Researcher: The target is transcription elongation factor GreAB from Myxococcota.

Target sequence: MTQAKLDKEALKQALVGLLSAERDTVREAQRATSEGVTHEDNRQESDKDMRSTEASYLARGQAARAQALEEDVNKVRAMALRKFREDSPIGISAVVELVVDGAQERLVWLAPAGGGSELEQAGQLIHVVTPPSPLGRLLLGAHVGDLFDLETPGKSEEIEIRAVQ

Starting minibinder: SPYDEDPYTPEETRELWALFGEPMKELRREIAGTDDIDEKRRLLEAVAAERGLDLELFEGFFRSRLYKRPRRNRAMLEEVDEMMR

Predicted complex (target, then binder):
Amino acid sequence: MTQAKLDKEALKQALVGLLSAERDTVREAQRATSEGVTHEDNRQESDKDMRSTEASYLARGQAARAQALEEDVNKVRAMALRKFREDSPIGISAVVELVVDGAQERLVWLAPAGGGSELEQAGQLIHVVTPPSPLGRLLLGAHVGDLFDLETPGKSEEIEIRAVQ
Amino acid sequence: SPYDEDPYTPEETRELWALFGEPMKELRREIAGTDDIDEKRRLLEAVAAERGLDLELFEGFFRSRLYKRPRRNRAMLEEVDEMMR
């Protein structure tokens, strides 16, 4: 079940790469939006103020998003990678094997940022989970063998912690 | 500790979950709505009867899934034991 040992340094670099690529995409979009706003504002002051105002608001939102992603990249880079035993409480950097509703196996990585990202290593799909998320709050401090219910709108799942690395 | 040991292998758990997983979720929702132990027992029996489940096996599986729950295990076990006799 946890027979495939994962390389956490490689996982870390993969997540940094994904977040950095997203940050760069947002920065490029923000530059394009800001360039359009500046050009449009200078040439059409009287008739397009409302459109220019909306585009400026969008550009500021894009800049804030890019900054948040930069902070996320820094958090992942700074994450200490720990080795976990079955009798250790689960914490940041743990790779956790879960069984959902008694049958569906999932592999999650408890990381300080990048929740919702999916990584692949050694033919295994790894879902990134953060401590503030519903699942992350249940995993933090838990142990192999624990069962809990994960409640989300319209659904309840039984989660068993099968293994940790 | 007998409370820490899973009486079922992973394969047995998968098989029992295929039989009992949805009834067990239904039972958990229904018993959450009452504090009356006699009503909880009746609900357990009703869920098993409606679905044609072996009552003793269903009760055992339900109990086995509670033993692994952290921090509330003693109170939950006492409640389930009272429901079962």

Modeller: Every structure and effect on binding described here comes from computation rather than experiment.

Researcher: Round one changes the binder by Pro10→Asp, Arg14→Phe and Arg65→Lys. Pro10 rests on target Arg162, Arg14 grazes target Gly102 and Ala103, and Arg65 lies against target Leu147, forming salt bridges to Glu158 and Glu160. Would predicted binding differ?

Modeller: Yes, it weakens, so the starting design remains the parent. No reliable binding pose emerges. Lysine may span the target's glutamates less well than arginine, but any of these changes could be responsible.

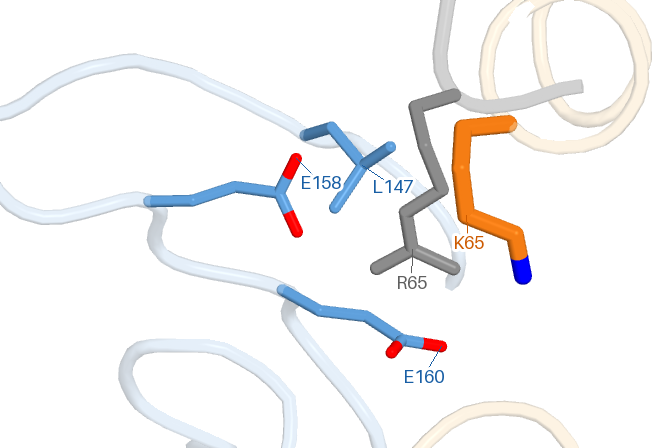
Arg65→Lys overlaid on the parent's pose, with the old side chain gray, the new one orange, and target Leu147, Glu158 and Glu160 blue. Throughout, dashed lines are the polar contacts of just the one model drawn; the description keeps to bonds found in a majority of the models.

Researcher: Binder Lys25 pairs with target Asp101 and hydrogen-bonds to Ser156's backbone. Binder Arg69 touches target Leu147 and pairs with Asp149 and Glu158. Do Lys25→Leu and Arg69→Gly favour binding or disfavour it?

Modeller: They disfavour it in the prediction, and the binder cannot be placed with confidence. Removing positive charges facing an acidic surface is a plausible cause.

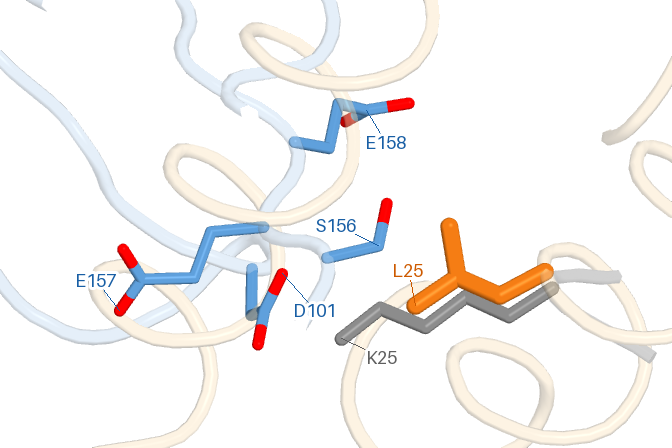
Lys25→Leu overlaid on the parent's pose, near target Asp101 and Ser156.

Researcher: Lys25→Trp and Arg69→Pro revisit those positions, alongside Arg28→Glu, where the arginine bridges target Asp149 and Glu158. Is this a weaker or stronger partner?

Modeller: Weaker, as modelled, with no dependable pose. Glutamate could repel the target's acids, and proline could distort the binder's third helix.

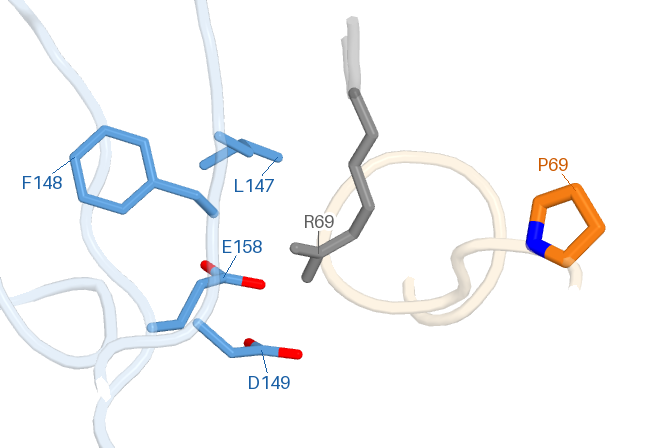
Arg69→Pro overlaid on the parent's pose, near target Leu147, Asp149 and Glu158.

Researcher: Take Arg29→Lys with Pro70→Asp. Arg29 has no stable contact, while Pro70 leans on target Asp146. Better, worse or a tie?

Modeller: Better, by prediction, and this becomes the parent. Neither new residue holds a target contact. The binder shifts, and its Arg28 loses the bridge to target Glu158, so the contacts leave the gain unexplained.

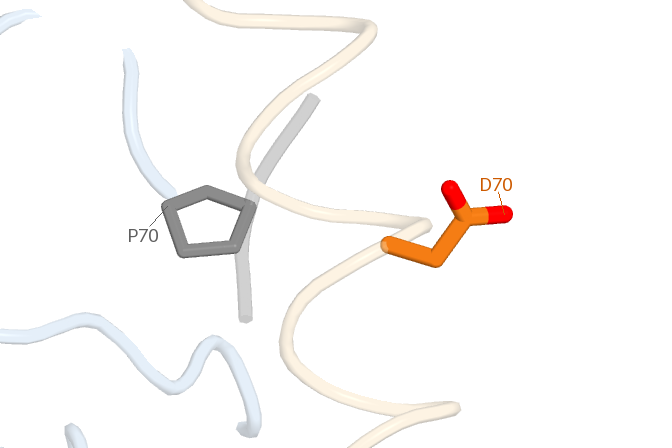
Pro70→Asp, with the old binder overlaid on the new pose and no target residue close enough to draw.

Researcher: Would Ser1→Val, at a binder terminus lacking lasting target contact, alter binding?

Modeller: No, predicted binding is essentially unchanged, and serine stays. Valine finds no steady partner either.

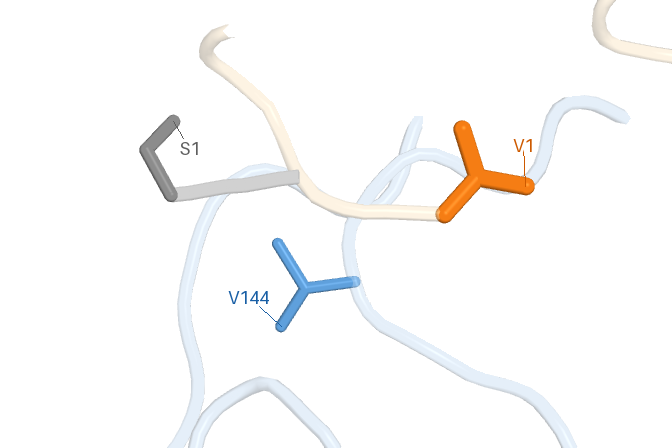
Ser1→Val near target Val144, with the old binder overlaid on the new pose.

Researcher: Next come Pro10→Arg, Arg14→Ala and Arg69→Met. Pro10 touches target Arg162, Arg14 target Ala103, and Arg69 target Leu147, Asp149 and Glu158. Is binding favoured or disfavoured?

Modeller: Favoured, computationally, and all are kept. Binder Arg10 meets target Met1 and the like-charged Arg162, while binder Ala14 makes little contact. Binder Met69 lies across target Leu147, Phe148 and Asp149, and binder Arg28 regains target Glu158. Methionine may suit this partly hydrophobic strand while leaving the acids to Arg28, though its contribution isn't isolated.

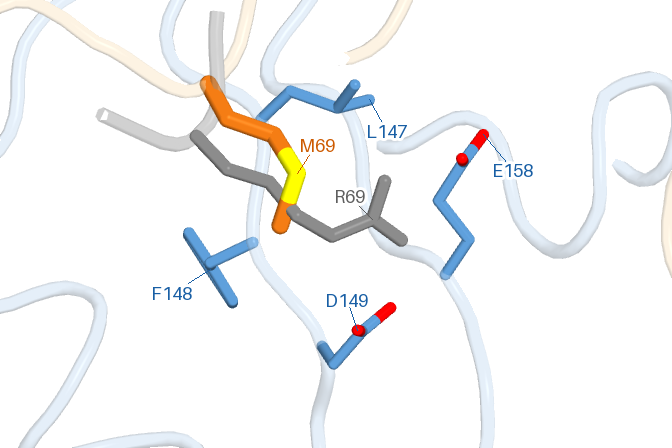
Arg69→Met beside target Leu147, Phe148, Asp149 and Glu158.

Researcher: Trp17, in the binder's first helix, covers target Asp101, Gly102 and Glu158, hydrogen-bonding to that glutamate. Does Trp17→Ser make a weaker or stronger partner?

Modeller: Stronger, the prediction suggests, so it joins the parent. Serine only brushes those residues. Perhaps the bulky ring crowds a spot where the binder's charged side chains need to reach the target's acids.

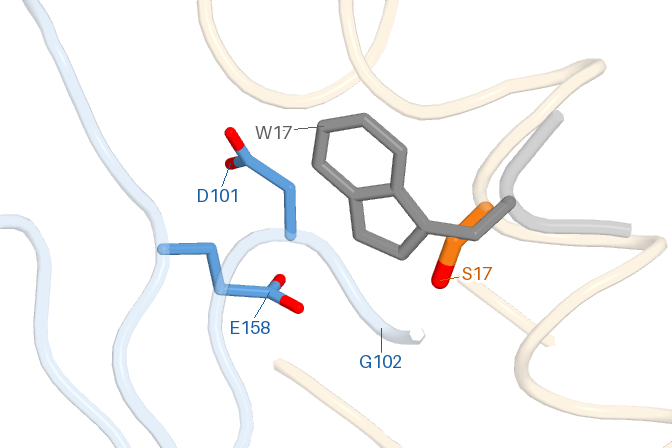
Trp17→Ser beside target Asp101, Gly102 and Glu158.

Researcher: Binder Lys68 touches target Leu147 and pairs with Glu160; binder Met76 has no regular contact. Is Lys68→Phe with Met76→Thr better, worse or tied?

Modeller: Worse, as computed. Phe68 sits against target Leu147 with a backbone hydrogen bond, and binder Pro2 and Tyr3 reach target Gly145, with Tyr3 also bonding to target Glu160. These additions may not repay the lost salt bridge.

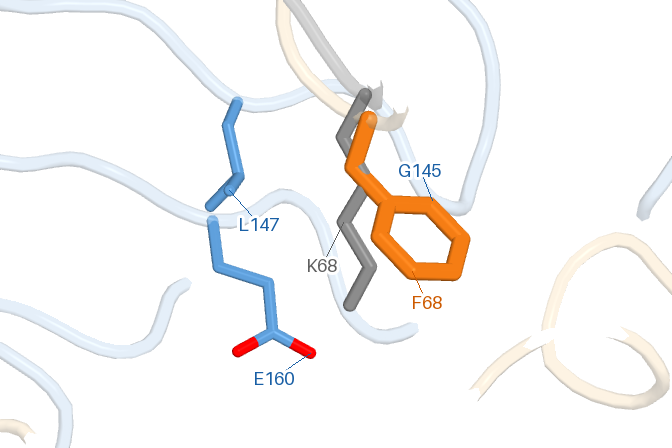
Lys68→Phe beside target Gly145, Leu147 and Glu160.

Researcher: Binder Ala14 skims target Gly102 and Ala103, and binder Arg71 skims target Gly145. Binder Arg72 bonds to target Leu138's backbone and rests on Asp146 and Phe148. Would Ala14→Lys, Arg71→Leu and Arg72→Lys change binding?

Modeller: Yes, it is expected to weaken. Lys14 meets target Ala103 and binder Lys25 gains target Glu157, but Leu71 and Lys72 hardly reach target Asp146. The binder's loop may have lost its grip.

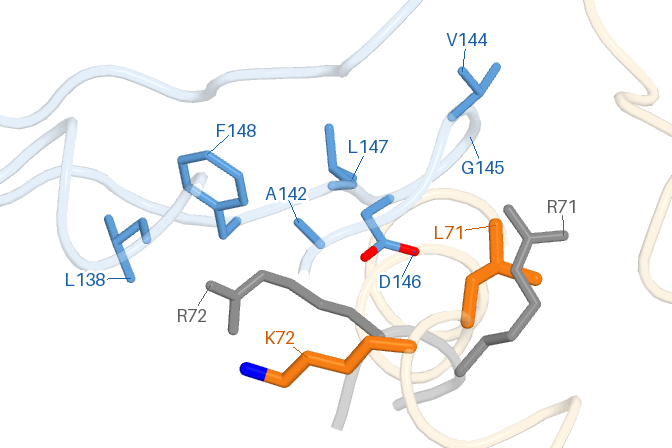
Arg71→Leu and Arg72→Lys near target Leu138, Gly145, Asp146 and Phe148.

Researcher: Do Thr13→Glu, Lys25→Pro and Ala75→Leu favour or disfavour binding? Thr13 grazes target Gly102, Lys25 holds target Asp101 and Ser156, and Ala75 has no steady partner.

Modeller: They strongly disfavour predicted binding, leaving no trustworthy pose. Proline removes the lysine's charge and may disrupt the first helix, although the other changes could contribute.

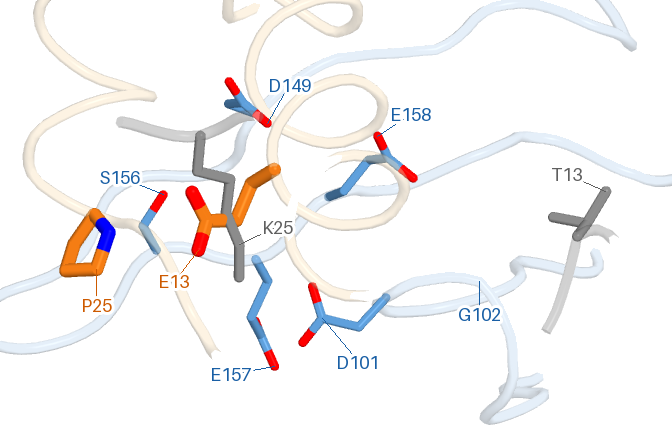
Lys25→Pro and Thr13→Glu overlaid on the parent's pose, near target Asp101, Gly102 and Ser156.

Researcher: Arg51→His, Asp70→Phe and Arg85→Ala all replace binder residues without stable target contacts. A weaker or stronger partner?

Modeller: Much stronger, by prediction, and it becomes the parent. The new residues also lack stable contacts. Elsewhere, binder Arg71 gains a salt bridge to target Asp146, while binder Thr13 and Lys68 settle against target Gly102 and Glu160, respectively. The effect looks indirect, and no single change can be credited.

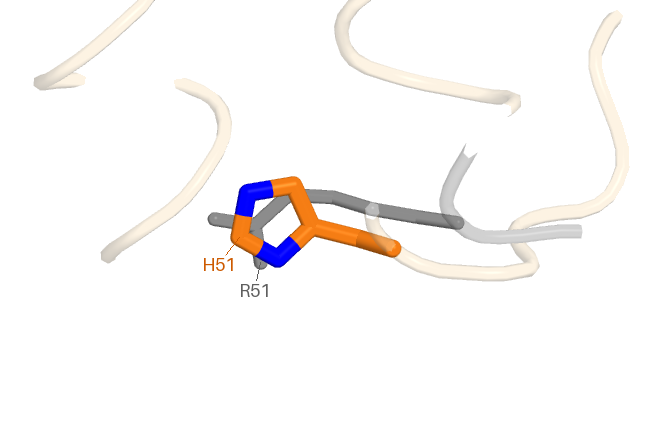
Arg51→His, with no target residue near enough to draw.

Researcher: Besides that bridge, binder Arg71 touches target Gly145 and bonds to Val144's backbone. How would you tag Arg71→Asn: better, worse or tie?

Modeller: A predicted tie, so arginine stays. Asparagine hydrogen-bonds to target Asp146, which may compensate for the lost contacts.

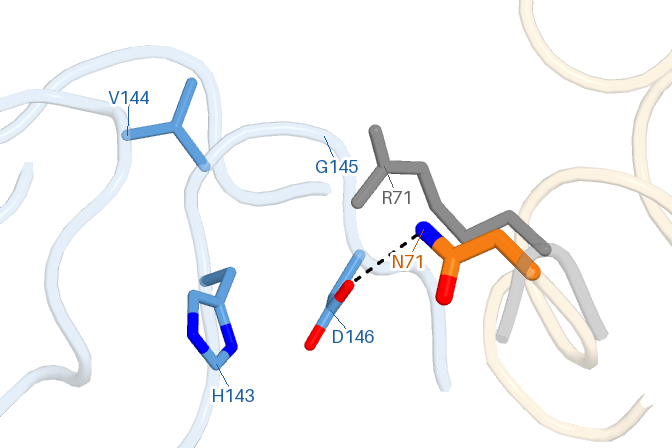
Arg71→Asn beside target Val144, Gly145 and Asp146.

Researcher: Binder Arg10 lies against target Arg162. Would Arg10→Pro make any difference to binding?

Modeller: Essentially none is predicted, and the parent stands. Proline makes no lasting contact, so lost packing and relieved repulsion may cancel.

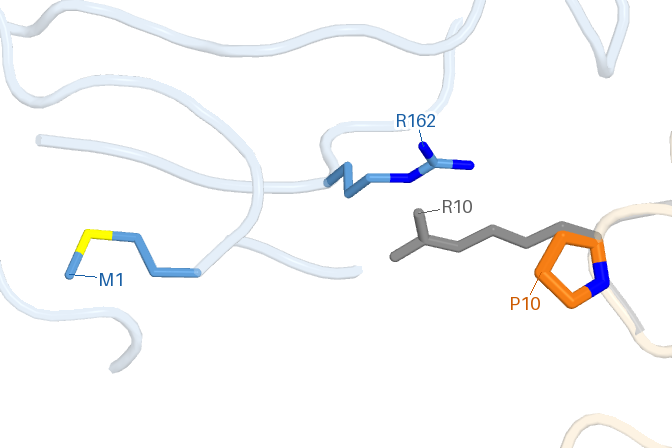
Arg10→Pro near target Met1 and Arg162.

Researcher: Consider Glu22→Lys, Arg28→Lys and Arg65→Gln. Glu22 has no firm contact, Arg28 bridges target Asp149 and Glu158, and Arg65 engages target Leu147, Glu158 and Glu160. Favourable or unfavourable?

Modeller: Very unfavourable, as modelled, with no convincing pose. Glutamine lacks a charge, and lysine lacks arginine's broad hydrogen-bonding group, so the target's acid cluster is probably poorly matched.

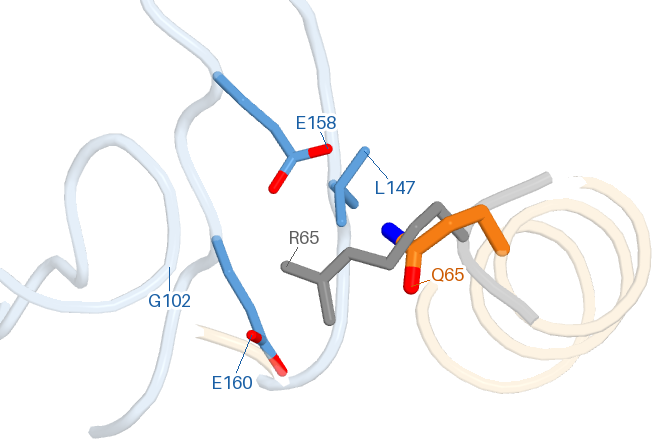
Arg65→Gln overlaid on the parent's pose, near target Leu147, Glu158 and Glu160.

Researcher: Starting from those same contacts, do Glu22→Met, Arg28→His and Arg65→Lys give a weaker or stronger partner?

Modeller: Far weaker, the computation indicates, and its placement is uncertain. Histidine is shorter and mostly neutral, and keeping a positive charge at binder position 65 seems insufficient in this combination.

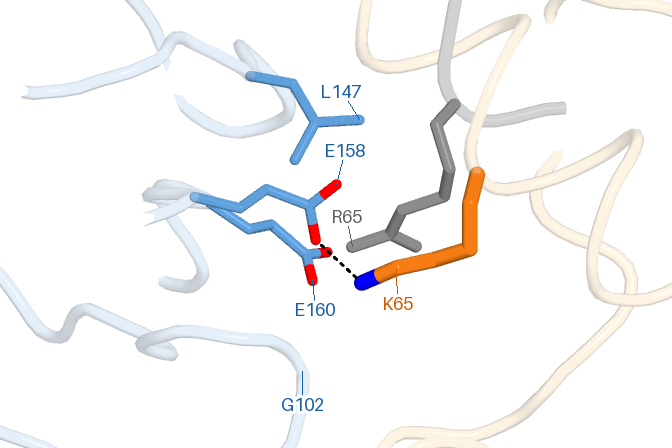
Arg65→Lys near target Leu147, Glu158 and Glu160.

Researcher: Binder Thr13 rests on target Gly102, and binder Lys29 now pairs with target Glu151. Is Thr13→Glu with Lys29→Asp better, worse or tied?

Modeller: Worse, in the prediction. Glu13 keeps its contact and pairs with target Arg162, but approaches target Glu160, which loses its bridge to binder Arg65. Asp29 faces target Glu151. Repulsion at either site could explain the decline.

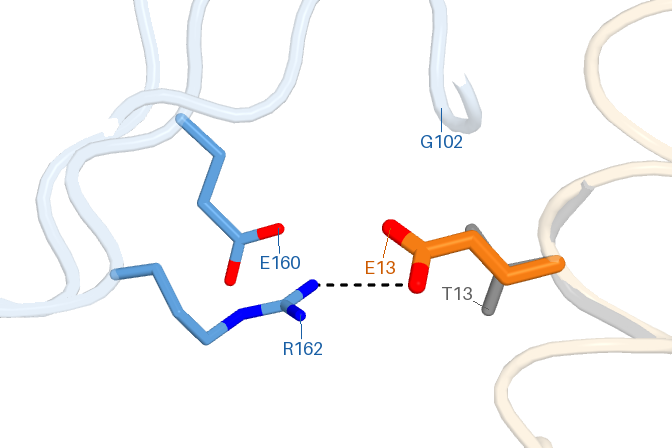
Thr13→Glu beside target Gly102, Glu160 and Arg162.

Researcher: Binder Arg72 now leans on target His143. Would the Arg72→His variant bind differently?

Modeller: No, its computed binding is about the same, so it isn't kept. Histidine hydrogen-bonds to target Asp146 instead, apparently an even trade.

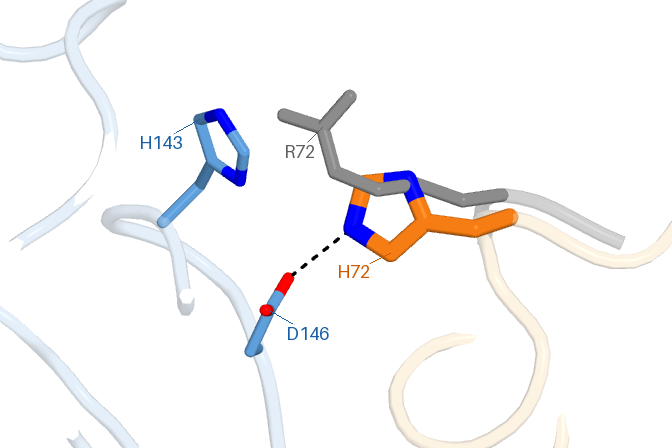
Arg72→His beside target His143 and Asp146.

Researcher: Does Arg28→Asn alone, replacing the arginine paired with target Asp149 and Glu158, favour or disfavour binding?

Modeller: It heavily disfavours predicted binding. Asparagine scarcely reaches target Asp149, binder Lys29 loses target Glu151, and binder Met69 loses target Phe148. The long, charged arginine seems to support neighbouring contacts as well as its own.

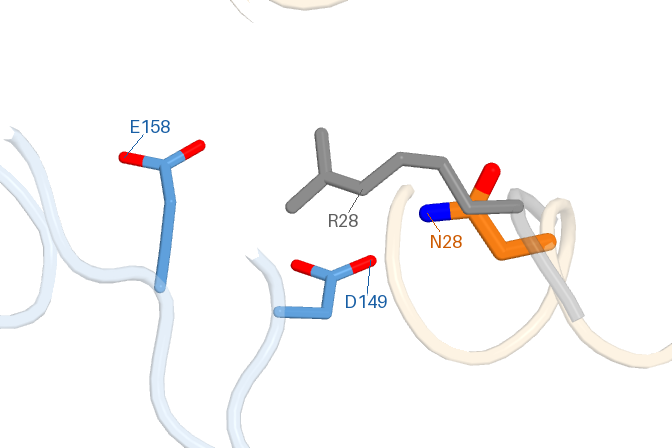
Arg28→Asn beside target Asp149 and Glu158.

Researcher: Which design comes out best overall?

Modeller: The round eleven design, predicted to bind far better than the start. It carries Pro10→Arg, Arg14→Ala, Trp17→Ser, Arg29→Lys, Arg51→His, Arg69→Met, Pro70→Phe and Arg85→Ala.

Its sequence: SPYDEDPYTREETAELSALFGEPMKELRKEIAGTDDIDEKRRLLEAVAAEHGLDLELFEGFFRSRLYKMFRRNRAMLEEVDEMMA

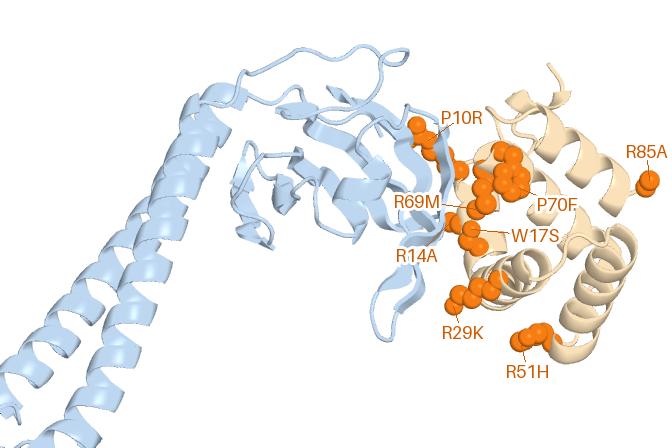
The final complex, with the target pale blue, the binder pale orange and side chains differing from the start as orange spheres.

Researcher: What does this target want from a binder?

Modeller: The predictions favour long, positive side chains facing its acidic surface. The clearest case is binder Arg28, against target Asp149 and Glu158. Binder Arg65 and Lys68 meet target Glu160, binder Lys25 meets target Asp101, and binder Lys29 meets target Glu151, though their importance is inferred from combined changes.

Around those charges, the predictions favour small serine over tryptophan at binder position 17, and accommodate methionine at 69 against target Leu147 and Phe148. Binder loop positions 71 and 72 each tolerate a polar replacement that hydrogen-bonds to target Asp146. The predictions argue against shortening binder Arg28 and, less directly, against replacing binder Lys25, Arg65 or Lys68, putting proline at helical positions 25 or 69, or setting acids opposite the target's own.